Designing a minibinder against a bacterial sulfur-carrier protein

The target was a bacterial protein of the family comprising tRNA 2-thiouridine synthesizing protein E and the gamma subunit of dissimilatory sulfite reductase. Its site combined a helical surface rich in positive charge with a largely nonpolar C-terminal tail.

Target sequence: MGVLVVGSKSIQTDDEGYLVNFSDWSKEVAEAIAKQEGIEQLTDRHWVVIEFMQKEFKEHGTGPSMRKLTKESGVSTKELYELFPKGPAKKAAKIAGIKKPVGCV

Starting binder, 77 residues: SPEEKEQARLYNEALIFYKAAKRLIKKAKKEGRSKLFIDMLKDFEFQNKDLLEGAPEGIPRSIVEVLGGILMYLLNQ

Predicted complex (target, then binder):
Amino acid sequence: MGVLVVGSKSIQTDDEGYLVNFSDWSKEVAEAIAKQEGIEQLTDRHWVVIEFMQKEFKEHGTGPSMRKLTKESGVSTKELYELFPKGPAKKAAKIAGIKKPVGCV
Amino acid sequence: SPEEKEQARLYNEALIFYKAAKRLIKKAKKEGRSKLFIDMLKDFEFQNKDLLEGAPEGIPRSIVEVLGGILMYLLNQ
């Protein structure tokens, strides 16, 4: 178990940095996680992906497949890796506050 | 030019990855592998296809390197 400090709040995470409770998520929390992942600022294009991930999780109980993400978010494979280097599915899910993706590499 | 030669190599590597993914999907289906594993292969196939379709604007070496690692992982499953 880990802890993410955002302002004066301590927010619980698992050992890999995923939020334990989505109710703790906010845009400020997302920015803090992004910085831990090496992304200094979440641009509008980052938010397209993050919001798609959250919408998919809310509707289906899981985050999207990489195939669905690239086909339907409006973000190409090239751009996805530019926005979230070296593991875009995992980084985007973590920042979005949704569960760790299963079967994504 | 050196840049054109590098892009041709990166394109060919992505094409090899795409073709390998198609063969692995056929093999995985024939062997009755899990839906999760087959979906991982389909995701890999699509990422390479999408990268190839965007190739005129350039293929970054770093992306091809990551995809190569993913292929090695999938081959060892």

At the start, the binder's second helix lay along target Met66, Arg67, Thr70, Lys71 and Thr77 and touched the tail at Val102 and Gly103. The following loop and third helix met target Lys78, Tyr81 and Val105. All structures and binding effects here are predictions, not experimental findings. Each step mutated the best binder so far, called the parent.

The first step put tryptophan in place of Lys42, and the model indicated a weaker interface. The lysine had only grazed target Arg67, and the variant could not be placed reliably on the target. So faint a contact did little to explain the loss, and the parent was kept.

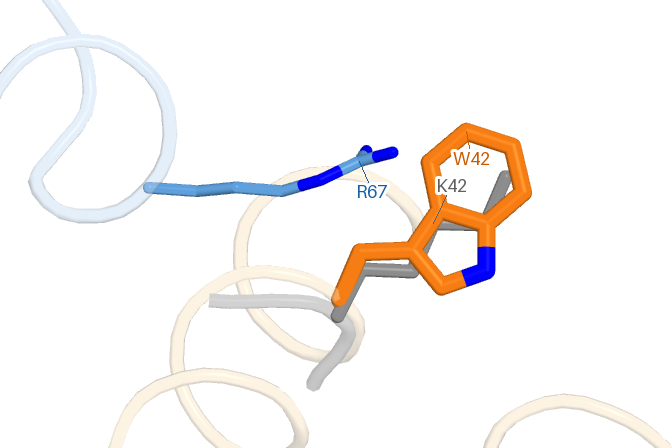
Tryptophan (orange, new) in place of Lys42 (gray, old), with target Arg67 (blue). Only one of the repeated predictions is pictured each time, with dashes for its possible hydrogen bonds; the description keeps to bonds found in a majority of the models.

Leucine in place of Asp43 would, on this prediction, make binding much weaker. The aspartate had formed a salt bridge with target Arg67 and hydrogen-bonded to the backbone of target Met66 and Arg67. Leucine can do neither, which probably explained why no convincing complex emerged. Aspartate stayed.

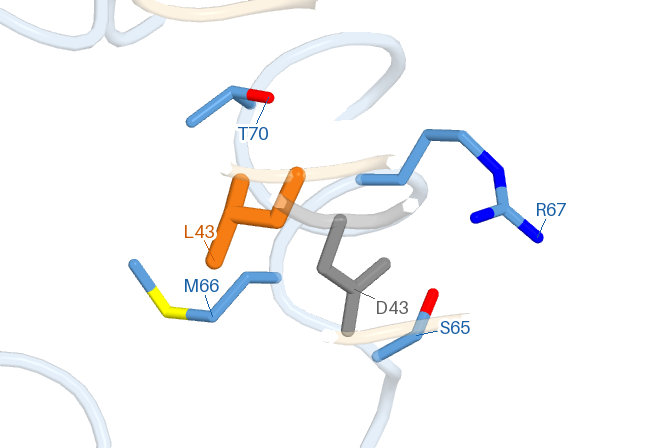
Leucine in place of Asp43, overlaid on the parent's pose, with target Ser65, Met66, Arg67 and Thr70.

With tyrosine in place of Phe44, predicted binding appeared enhanced. Neither ring made lasting contact with the target, so the contacts did not explain the benefit of the added hydroxyl. This variant became the parent.

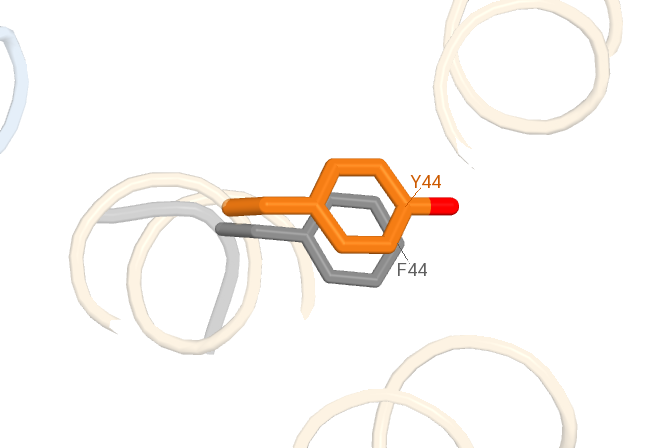
Tyrosine in place of Phe44, with no target residue close enough to show.

After tyrosine in place of Glu57 and isoleucine in place of Val66, modelled binding moved sharply downward. The backbone of Glu57 had hydrogen-bonded to target Lys78, while Val66 had rested against target Tyr81 and Lys86. The variant had no dependable bound structure, and this step alone could not apportion the blame. Both mutations were dropped.

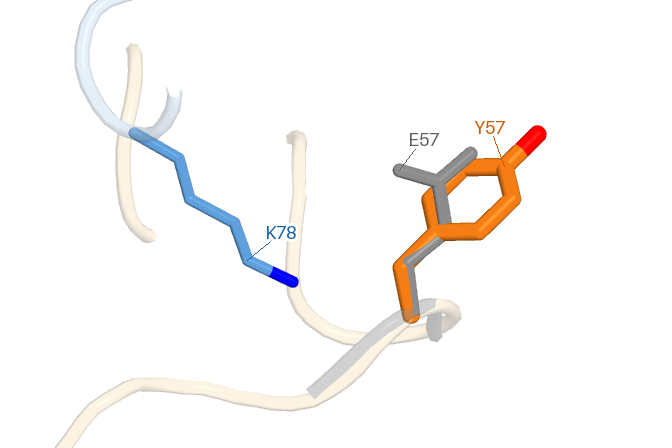
Tyrosine in place of Glu57, overlaid on the parent's pose, with target Lys78.

As for glutamate in place of Asp39 with isoleucine in place of Val66, this binder was predicted to bind much like the parent, which was retained. The longer acid reached target Arg67 to form a salt bridge, and isoleucine preserved the packing against target Tyr81 and Lys86. Its apparent tolerance here cast suspicion on binder Tyr57 in the previous step.

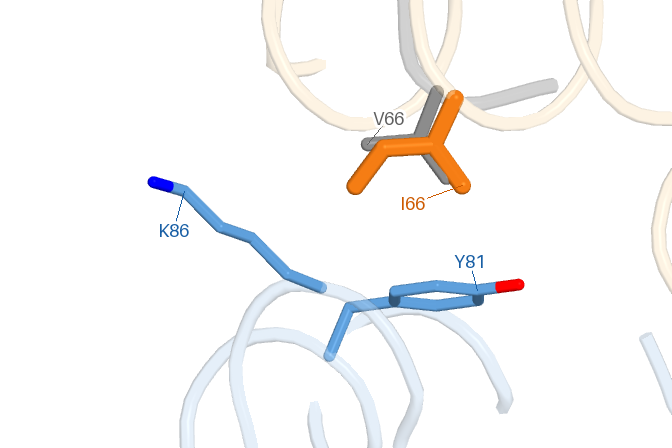
Isoleucine in place of Val66, with target Tyr81 and Lys86.

The model indicated that leucine in place of Gln47 weakened the interface. Leucine still lay against target Met66 and also touched Thr77, but it gave up the glutamine's hydrogen bond to target Tyr81. Binder Asp43 meanwhile traded its bond to the backbone of target Met66 for a salt bridge with Arg67. The lost hydrogen bonds may have outweighed the gains, and the parent stood.

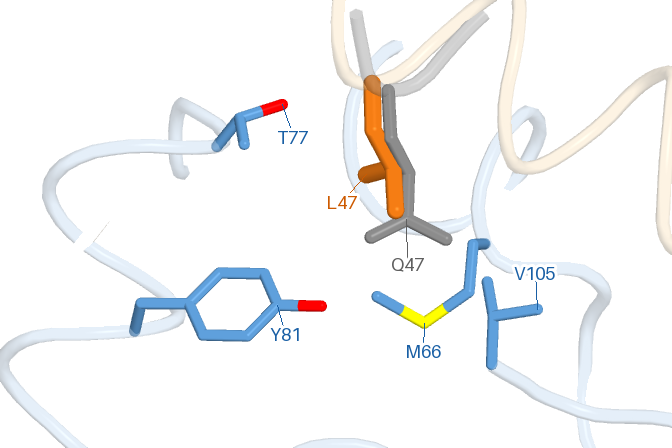
Leucine in place of Gln47, with target Met66, Thr77, Tyr81 and Val105.

On the next prediction, glutamine in place of Asp50 would make binding far weaker. The aspartate had hydrogen-bonded to both the backbone and the side chain of target Thr77, a role well suited to a short carboxylate. The longer, neutral glutamine presumably could not reproduce that geometry. The variant found no reliable placement and was discarded.

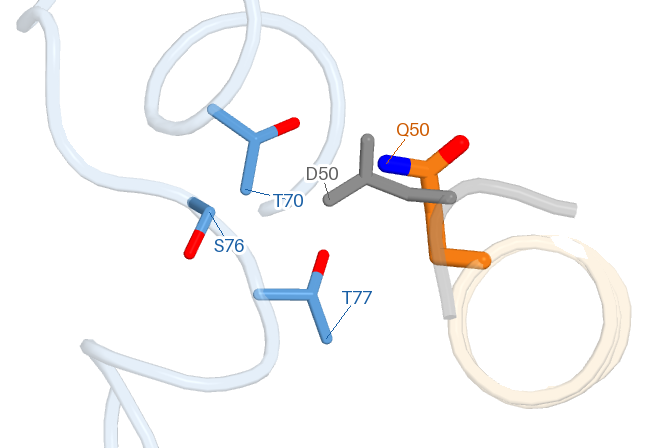
Glutamine in place of Asp50, with target Thr70, Ser76 and Thr77.

With phenylalanine in place of Leu67, computed binding appeared stronger. Leucine had scarcely reached target Tyr81, whereas the ring packed against both Tyr81 and Thr77, and binder Gln47 also gained contact with that threonine. The larger side chain probably filled spare room at the interface, and it was carried forward.

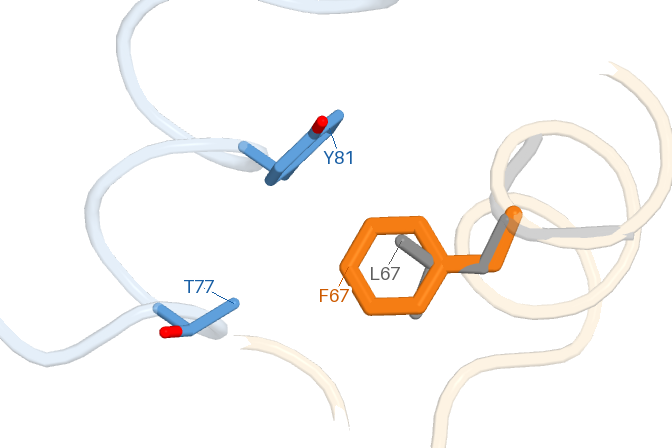
Phenylalanine in place of Leu67, with target Thr77 and Tyr81.

After phenylalanine in place of Tyr11 and leucine in place of Ala14, modelled binding moved upward, and both were kept. These first-helix positions had no steady target contact before or after. Elsewhere, binder Asp39 and Asp43 gained salt bridges to target Arg67 and binder Leu51 met target Thr77, although Asp43 lost its bonds to the target backbone. Repacking within the binder may have adjusted the second helix, but neither mutation could be credited alone.

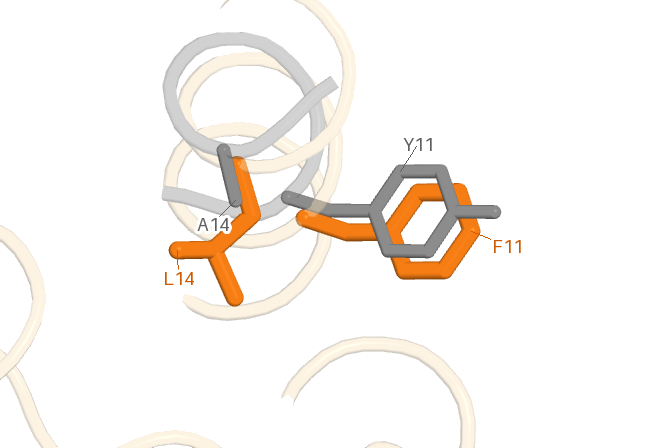
Phenylalanine in place of Tyr11 and leucine in place of Ala14, with no target residue close enough to show.

Given phenylalanine in place of Leu36, the binder was expected to hold the target more loosely. The ring touched the same tail residues, target Val102 and Gly103. Binder Asp39 and Asp43, however, lost their salt bridges to target Arg67, as Asp43 returned to bonding with the target backbone. The extra bulk may have nudged the helix, and leucine was retained.

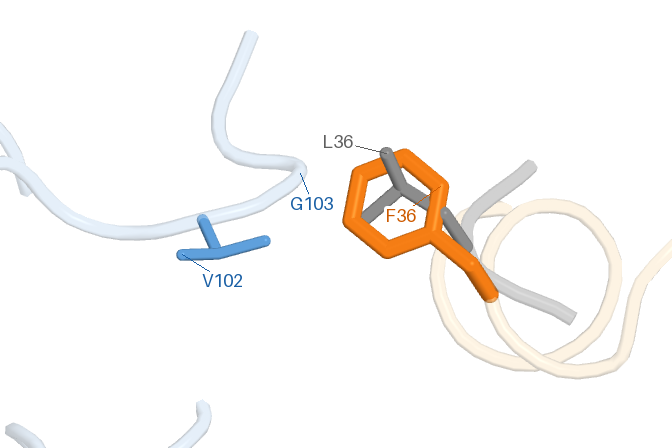
Phenylalanine in place of Leu36, with target Val102 and Gly103.

Leucine in place of Gln47 was then tried on the current parent, and the model indicated a stronger interface. Leucine added target Thr70 to the contacts with Met66 and Thr77, although binder Phe46 lost touch with that same Thr70 and binder Tyr73 with target Val105. The mutation was adopted. In this parent the glutamine no longer hydrogen-bonded to target Tyr81, so a change that had earlier cost that bond could plausibly now add nonpolar packing more cheaply.

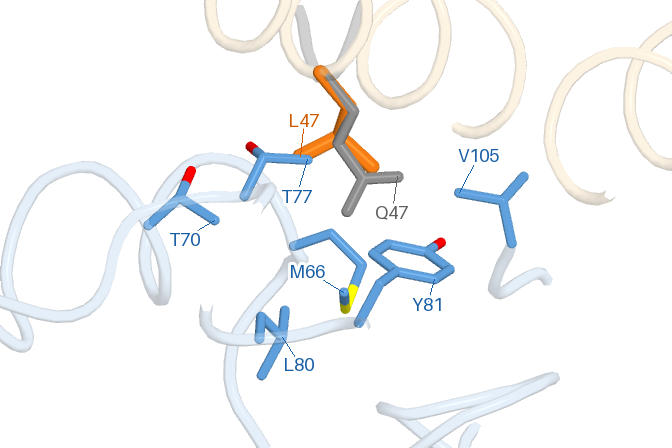
Leucine in place of Gln47, with target Met66, Thr70, Thr77 and Tyr81.

Glutamate in place of Asp43 would, by this prediction, make binding weaker. It hydrogen-bonded to the backbone of target Met66, but both it and binder Asp39 were left without salt bridges to target Arg67. The charge was unchanged, so side-chain length seemed to matter too. The parent was kept.

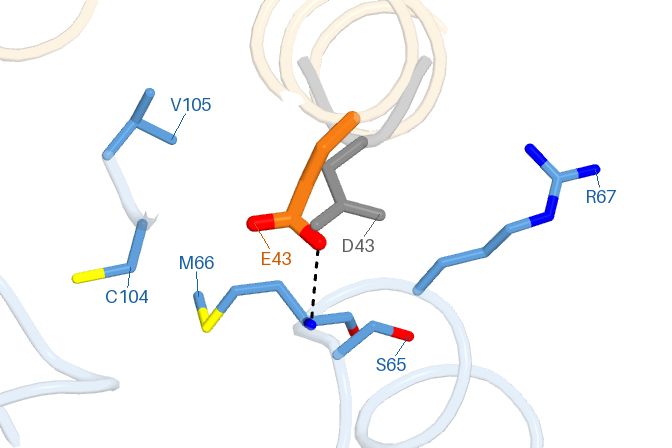
Glutamate in place of Asp43, with target Ser65, Met66, Arg67, Cys104 and Val105.

With threonine in place of Asp50, predicted binding appeared greatly diminished. Threonine still hydrogen-bonded to target Thr77 but lost the packing and the bond to its backbone. Together with the glutamine result, this suggested that polarity alone was not enough here, and aspartate remained.

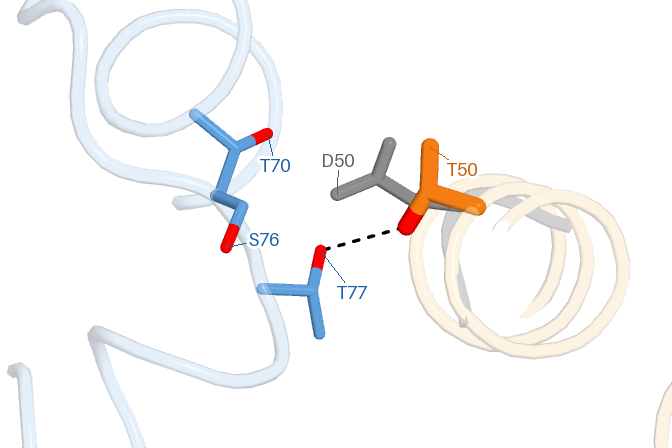
Threonine in place of Asp50, with target Thr70, Ser76 and Thr77.

After isoleucine in place of Val66 and leucine in place of Phe67, modelled binding fell steeply, and neither was kept. Isoleucine added contact with target Lys86, but leucine only brushed target Tyr81. Binder Ile63 also lost target Lys78, and binder Asp39 its salt bridge, though binder Phe46 regained target Thr70. Removal of the ring was the likelier cause, since it had helped when introduced alone.

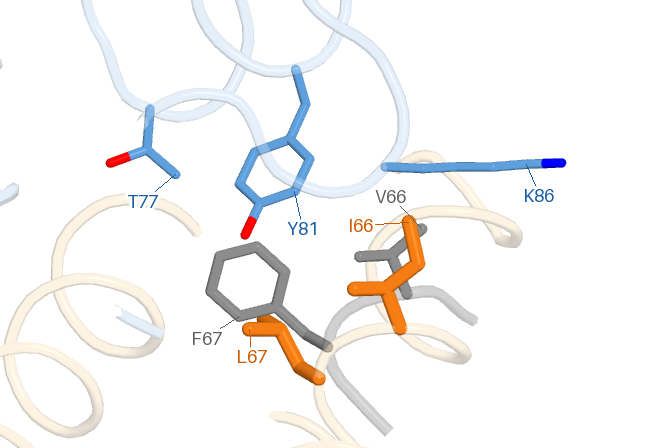
Isoleucine in place of Val66 and leucine in place of Phe67, with target Thr77, Tyr81 and Lys86.

As for lysine in place of Arg33, the variant was predicted to bind about as well as the parent and was not adopted. This loop position kept its positive charge and had no lasting target contact in either form. Added packing between binder Asp43 and target Arg67 brought no evident benefit.

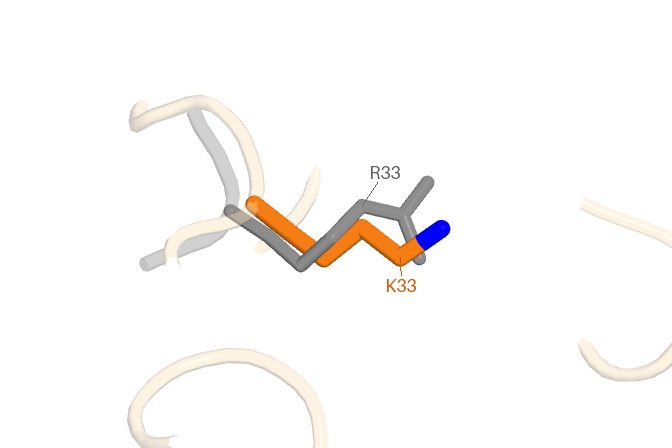
Lysine in place of Arg33, with no target residue close enough to show.

The model indicated that glutamine in place of Ile63 left the interface about as strong as before. Glutamine maintained the packing against target Lys78 and Tyr81 and added a hydrogen bond to the backbone of that lysine. The bond may only have repaid the cost of taking an amide out of water. Isoleucine stayed.

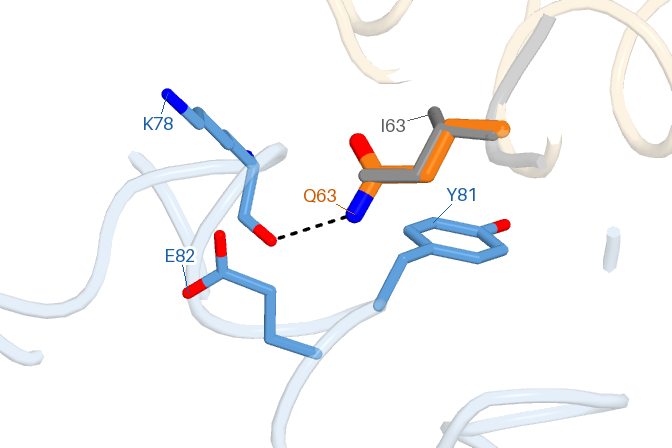
Glutamine in place of Ile63, with target Lys78, Tyr81 and Glu82.

On the next prediction, valine in place of Asp43 would make binding much weaker. The aspartate had lain against target Met66 and paired with Arg67, whereas the variant gave no trustworthy complex and was rejected. As with leucine, a nonpolar side chain seemed a poor partner for this charged patch.

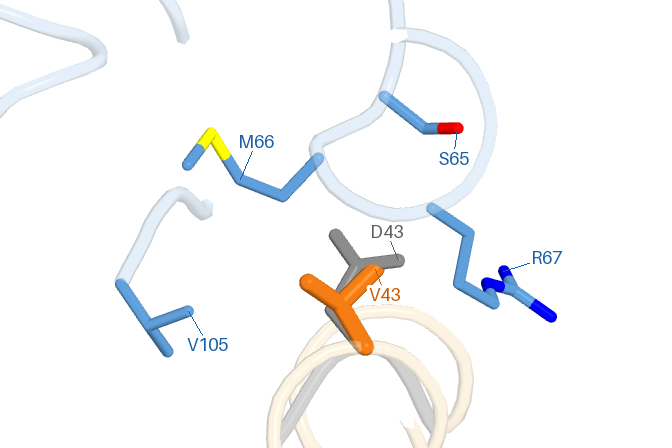
Valine in place of Asp43, overlaid on the parent's pose, with target Ser65, Met66, Arg67 and Val105.

With glutamate in place of Lys42, computed binding appeared essentially unaffected, and the parent was retained. Packing against target Arg67 gave way to a salt bridge. Binder Asp39 and Asp43 already paired with that arginine, so another acid perhaps had little to add.

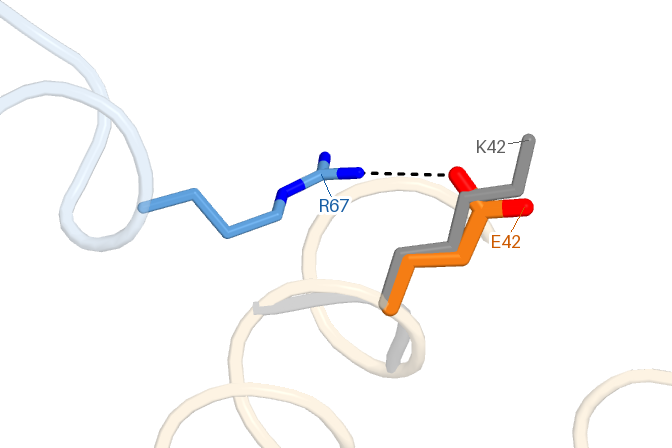
Glutamate in place of Lys42, with target Arg67.

The best design came from the eleventh step and was predicted to bind far better than the starting one, with a confidently modelled interface. Its new residues were Phe11, Leu14, Tyr44, Leu47 and Phe67.

Final binder: SPEEKEQARLFNELLIFYKAAKRLIKKAKKEGRSKLFIDMLKDYEFLNKDLLEGAPEGIPRSIVEVFGGILMYLLNQ

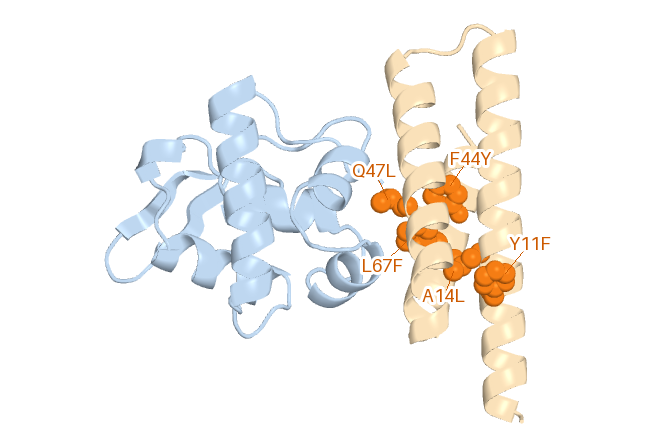
The final complex, with the target pale blue, the binder pale orange and side chains that differ from the start as orange spheres.

Against this target, the predictions favored short acidic anchors flanking a nonpolar center. Binder position 43 called for aspartate beside target Met66 and Arg67, and position 50 for aspartate against the backbone and side chain of target Thr77. Phenylalanine at binder position 67 suited target Tyr81. Leucine at binder position 47 suited target Met66, Thr70 and Thr77, but helped only in the later parent carrying Phe11, Leu14 and Phe67. Away from the interface, the predictions also favored binder Tyr44 and the pairing of Phe11 with Leu14.

They argued against replacing either anchor, even with glutamate at position 43, and against phenylalanine at binder position 36, tryptophan at 42 and, less certainly, tyrosine at 57. Glutamate at 42 and glutamine at 63 were tolerated, but their added polar contacts brought no predicted gain in binding.